Engineer: The target is NrdH-redoxin from an Acidimicrobiaceae bacterium, possibly one domain of it: MSDAVHVYWRPGCPFCPILRRGLEKRGIATIEHDIWSDEEAAEVVRSFARGNETVPTVVIGDVGFVNPTAGAIEQYLRDHAPNLFLDT

The starting binder is a nanobody, numbered sequentially rather than by an antibody scheme: QVQLVESGGGLVQAGGSLRLSCAASGFTSSISYSGWYRQAPGKEREFVAAIESDEGDTYYADSVKGRFTISRDNAKNTVYLQMNSLKPEDTAVYYCAVVEGYITGDHPPEEYWGQGTQVTVSS

Where does it sit?

Analyst: It covers the target's hydrophobic Pro14, Phe15, Pro17 and Ile18 and the stretch from Gly64 to Thr69, flanked by basic Arg21, Lys25, Arg26 and Arg50. All structures and binding effects here are computed and would need experiments to confirm them.

Engineer: Binder Tyr33 rests against target Phe15, Ile18, Asn67 and Pro68, hydrogen-bonding to Pro68's backbone. Binder Asp57 touches target Ile18 and pairs with Arg21. Should Y33N+D57N bind worse than the start?

Analyst: Yes, far worse by prediction, with no reliable pose. Losing the ring or the salt bridge could be responsible.

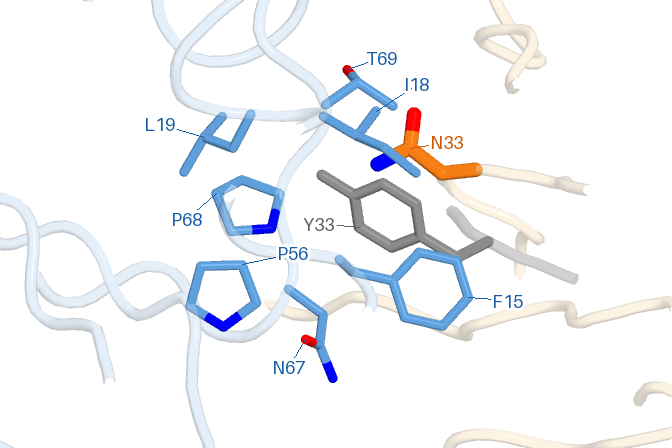
Y33N near target Phe15, Ile18 and Pro68, with the old side chain gray, the new one orange and target residues blue. Dashes in these pictures mark polar contacts in a single prediction; the text follows the consensus of the predictions, so the two can differ.

Engineer: Binder Ser32 hydrogen-bonds to target Asn67's backbone, while binder Thr104 touches target Phe48 and hydrogen-bonds to Gly64. Does S32T+T104S outperform the start?

Analyst: No, it is predicted to underperform badly. No convincing pose emerges, so contacts cannot explain why.

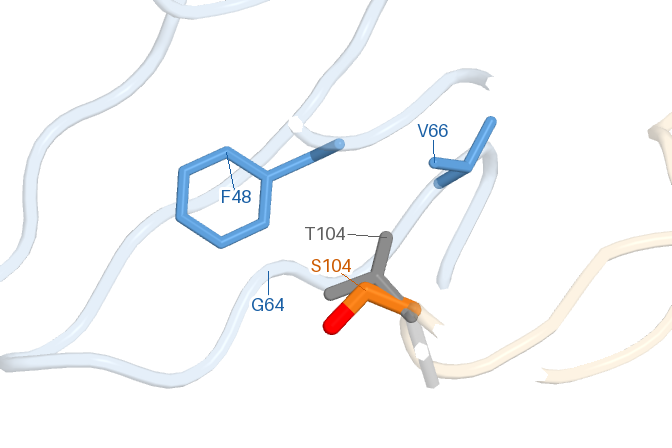
T104S beside target Phe48, Gly64 and Val66.

Engineer: Binder Gly101 grazes target Val66 and Asn67, and binder Pro108 leans on target Arg50. Up, down or flat for G101S+P108N?

Analyst: Sharply down, as modelled. Ser101 meets target Asn67 and Asn108 hydrogen-bonds to target Ala49's backbone, but binder Tyr33 loses its packing against target Asn67 and Pro68. Replacing glycine and proline may reshape CDR3 and shift the binder.

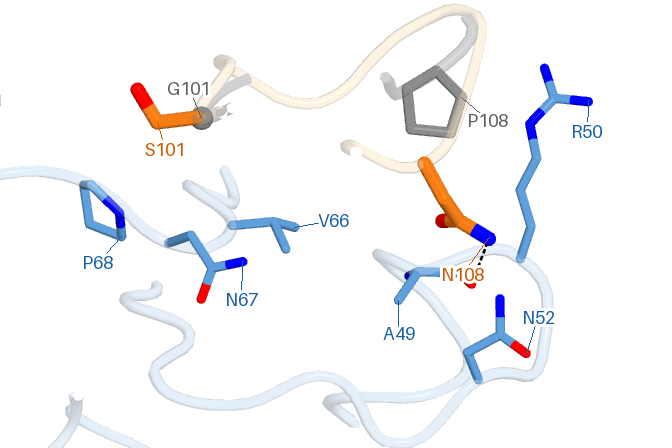
G101S+P108N with target Ala49, Arg50, Val66 and Asn67.

Engineer: Y33D+H107Y replaces the binder's ring beside target Phe15 and its histidine against target Arg50. Should we expect weaker binding?

Analyst: Yes, much weaker in the prediction, with no dependable pose. A charge in that hydrophobic patch is plausibly costly, though neither swap is isolated.

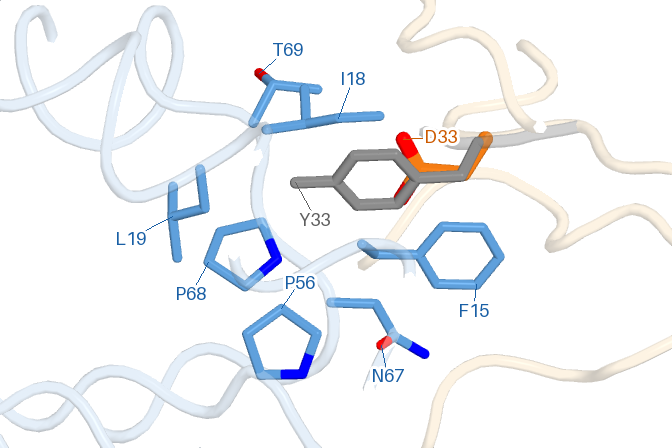
Y33D laid onto the earlier design's pose, near target Phe15, Ile18 and Pro68.

Engineer: Binder Ser34 brushes target Phe15, and binder Tyr102 lies against target Val66, their backbones hydrogen-bonded. Does S34R+Y102R beat the start?

Analyst: No, its computed binding falls far short, and its placement is uncertain. Long cationic side chains may suit these nonpolar neighbours poorly.

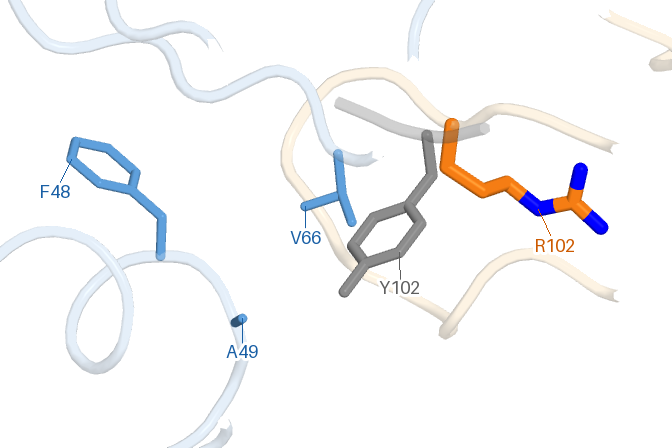
Y102R near target Phe48, Ala49 and Val66.

Engineer: Binder Tyr59 covers target Pro14, Pro17 and Ile18, and binder Thr104 meets target Phe48 and Gly64. Which way does Y59L+T104S move binding?

Analyst: Up, by prediction, making it the incumbent. Leu59 keeps target Pro14 and Ile18, while Ser104 keeps its backbone pairing with target Gly64 and adds a hydrogen bond to Phe48's backbone. Either leucine's fit or that bond could contribute.

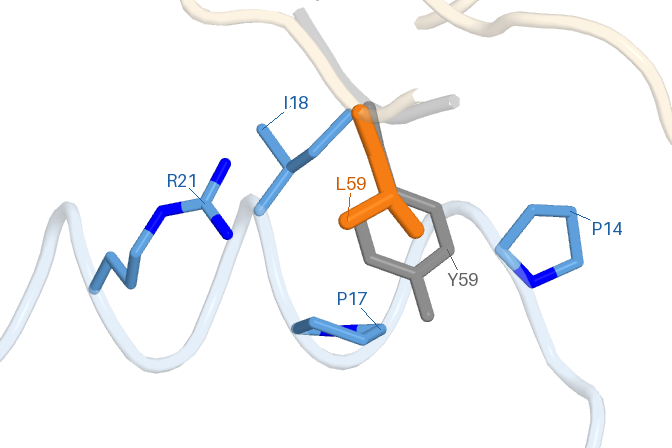
Y59L against target Pro14, Pro17 and Ile18.

Engineer: Binder Asp54 touches and hydrogen-bonds to target Thr69, and binder Thr58's backbone bonds to target Arg21. Should D54N+T58V bind worse than the incumbent?

Analyst: No, about the same is expected, so the incumbent stays. Both hydrogen bonds survive, probably because neither needs the original side chain.

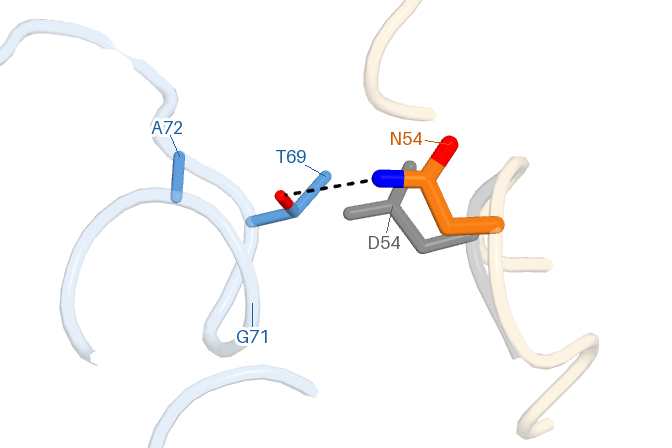
D54N beside target Thr69, Gly71 and Ala72.

Engineer: Y33P alone removes the binder's ring from target Phe15, Ile18, Asn67 and Pro68. Does it outperform the incumbent?

Analyst: No, it is modelled as far worse, without a trustworthy pose. Proline lacks tyrosine's reach and hydroxyl, and may also distort CDR1.

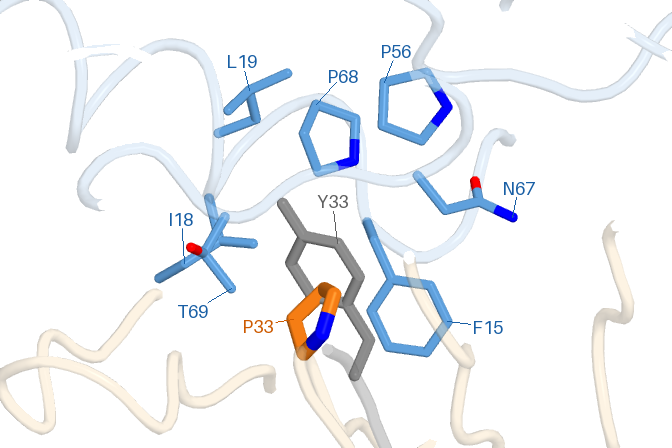
Y33P near target Phe15, Ile18 and Pro68.

Engineer: Binder Ile51 has no steady target contact, while binder Glu55 pairs with target Lys25 and Arg26. Up, down or flat for I51V+E55D?

Analyst: Flat, as computed, so neither swap is kept. Val51 also lacks steady contact and Asp55 pairs only with target Arg26, suggesting the bridge to Lys25 is dispensable.

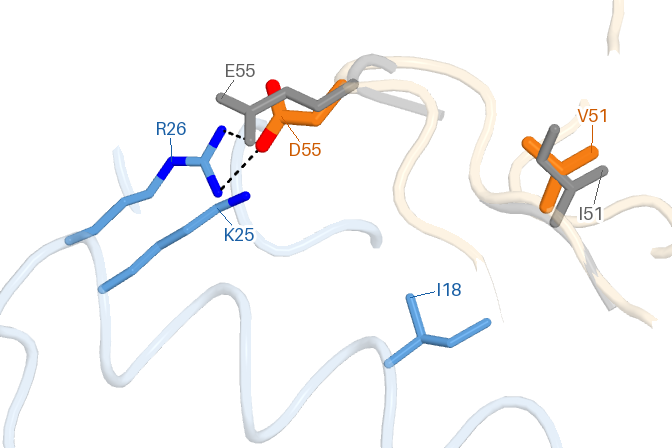
I51V+E55D with target Ile18, Lys25 and Arg26.

Engineer: Y33T+P108Y changes the binder's tyrosine by target Phe15 and Pro68 and its proline on target Arg50. Should binding suffer?

Analyst: Yes, heavily, the prediction says. Thr33 retains only target Phe15, and Tyr108 merely skims target Arg50 and Asn52. Threonine is probably too short to span the patch.

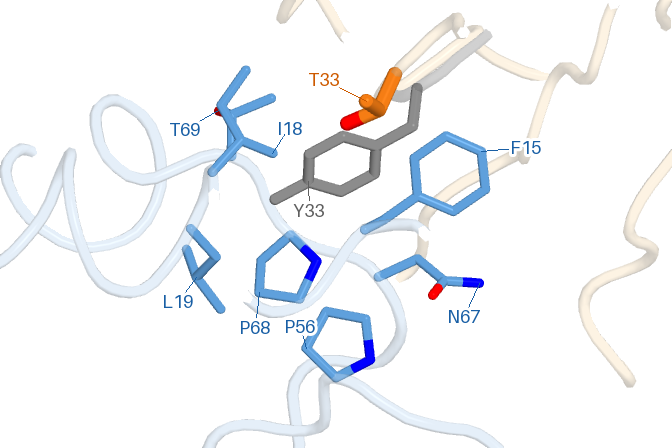
Y33T facing target Phe15, Ile18 and Asn67.

Engineer: Y33A trims that same binder tyrosine to a methyl group. Does this variant beat the incumbent?

Analyst: No, predicted binding is far weaker. Ala33 touches only target Phe15, and nearby salt bridges rearrange. This single swap suggests that tyrosine's broad packing and hydrogen bond anchor the interface.

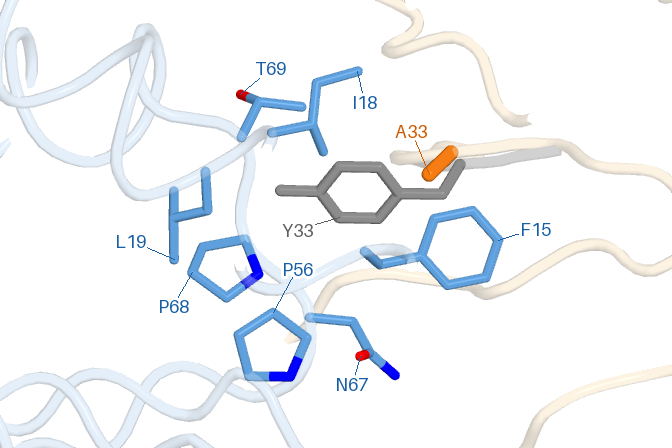
Y33A near target Phe15, Asn67 and Pro68.

Engineer: Binder Asp106 makes no lasting target contact. Up, down or flat for D106E?

Analyst: Flat in the model, and the incumbent stays. Glu106 only just reaches target Arg50, apparently too little to matter.

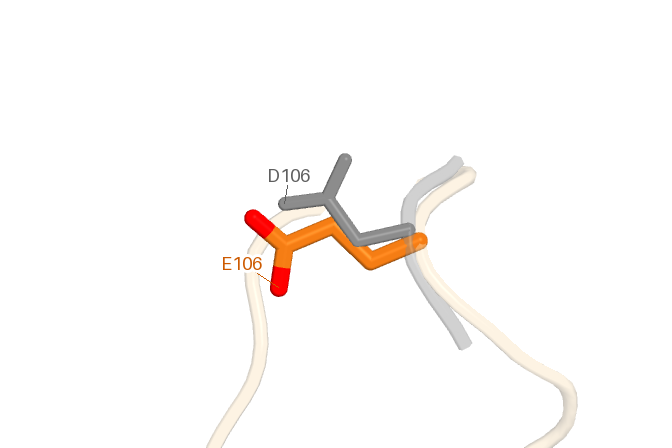
D106E, with no target residue close enough to be drawn.

Engineer: Binder Ser32 hydrogen-bonds to target Asn67's backbone. Should S32T alone bind worse than the incumbent?

Analyst: No, it is predicted to bind better, and is carried forward. Thr32 keeps that bond and adds packing against target Thr69, plausibly through its extra methyl. Binder Asp57 gains a salt bridge to target Lys25 and binder Glu100 a backbone bond to target Asn67, though binder Ser104 loses its bond to target Phe48. S32T+T104S fares badly with binder Tyr59 present, so context appears to matter.

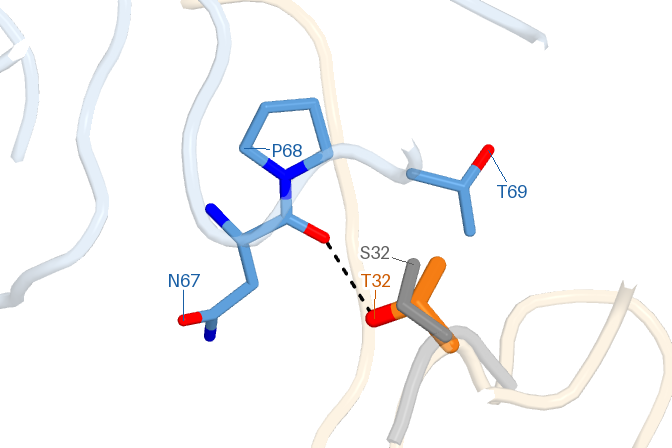
S32T beside target Asn67, Pro68 and Thr69.

Engineer: Binder Tyr33 still spans target Phe15, Ile18, Asn67 and Pro68, while binder Pro108 now only grazes target Arg50. Does Y33L+P108Y outperform the incumbent?

Analyst: No, it is computed to trail far behind. Tyr108 settles against target Arg50 and Leu33 holds target Phe15 and Ile18, but not Asn67 or Pro68. Hydrophobicity alone seems insufficient at binder position 33, though the second swap may contribute.

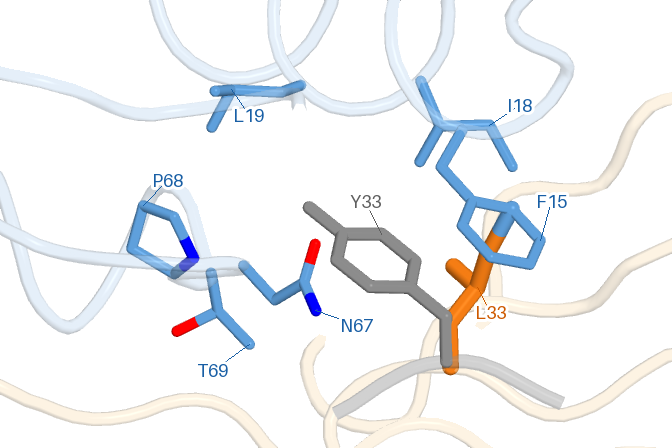
Y33L with target Phe15, Ile18, Asn67 and Pro68.

Engineer: Binder Ser53 lightly touches target Thr69, and binder Ile103 rests on target Phe65. Which way does S53G+I103L go?

Analyst: Down, by prediction. Leu103 still meets target Phe65, while Gly53 has no steady contact. A looser CDR2 or a poorer leucine fit is possible, but the contacts do not settle it.

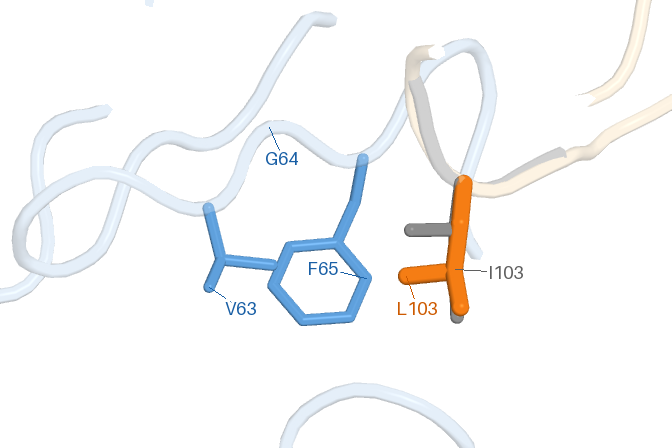
I103L beside target Val63, Gly64 and Phe65.

Engineer: Binder Glu52 lies against target Ile18 and Thr69, and binder Glu55 now pairs only with target Arg26. Should E52D+E55Q bind worse?

Analyst: No, better binding is expected, and it becomes the incumbent. Asp52 keeps target Ile18, and Gln55 hardly reaches target Arg26. Binder Asp54 takes over that salt bridge and trades its hydrogen bond with target Thr69 for one to Gly71's backbone. A less crowded set of acids may let CDR2 seat better.

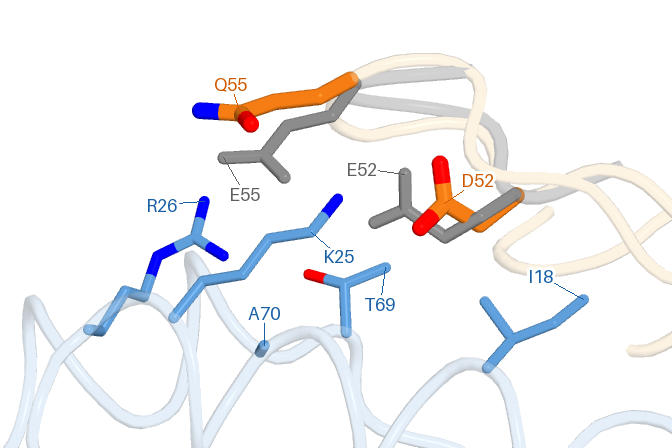
E52D+E55Q near target Ile18, Arg26 and Thr69.

Engineer: Binder Ser34 skims target Phe15, and binder Leu59 now covers target Pro14, Pro17 and Ile18. Does S34A+L59Y beat the incumbent?

Analyst: No, it is predicted to underperform by a wide margin. Ala34 makes no steady contact, and Tyr59 meets target Ile18 and Arg21 but neither proline. Leucine may fit this background better, although S34A could share the blame.

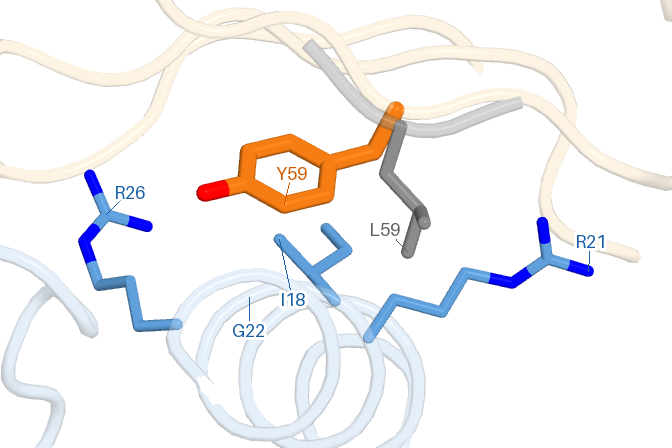
L59Y, with the old binder laid onto the new pose, near target Ile18 and Arg21.

Engineer: Which design is best overall?

Analyst: The one carrying S32T+E52D+E55Q+Y59L+T104S, with a confidently modelled interface and far better predicted binding than the start: QVQLVESGGGLVQAGGSLRLSCAASGFTSSITYSGWYRQAPGKEREFVAAIDSDQGDTLYADSVKGRFTISRDNAKNTVYLQMNSLKPEDTAVYYCAVVEGYISGDHPPEEYWGQGTQVTVSS

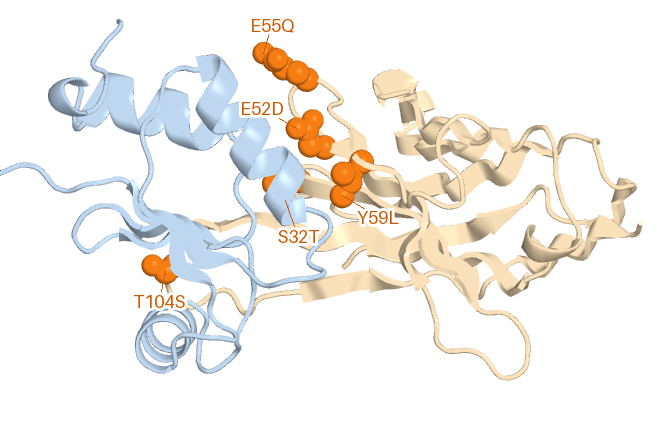
The whole final complex, target pale blue and binder pale orange, with side chains that differ from the start as orange spheres.

Engineer: What does this target want from a binder?

Analyst: The predictions favor tyrosine at binder position 33, covering target Phe15 and Ile18 while bonding to Pro68's backbone, with threonine beside it at 32. They also favor binder Leu59 on the hydrophobic patch and Ser104 in CDR3, though those arrive together. Binder residues 102 to 104 follow the target's Gly64 to Val66 strand, combining backbone hydrogen bonds with nonpolar packing.

In CDR2, the placement of charge seems to matter more than its amount: the favored binder has Asp52 and neutral Gln55, with its Asp54 and Asp57 pairing with target Arg26 and Lys25. The predictions argue most clearly against replacing binder Tyr33. From paired swaps only, they also discourage arginines at binder positions 34 and 102, and changes to the binder's Gly101 and Pro108 or Ser53 and Ile103.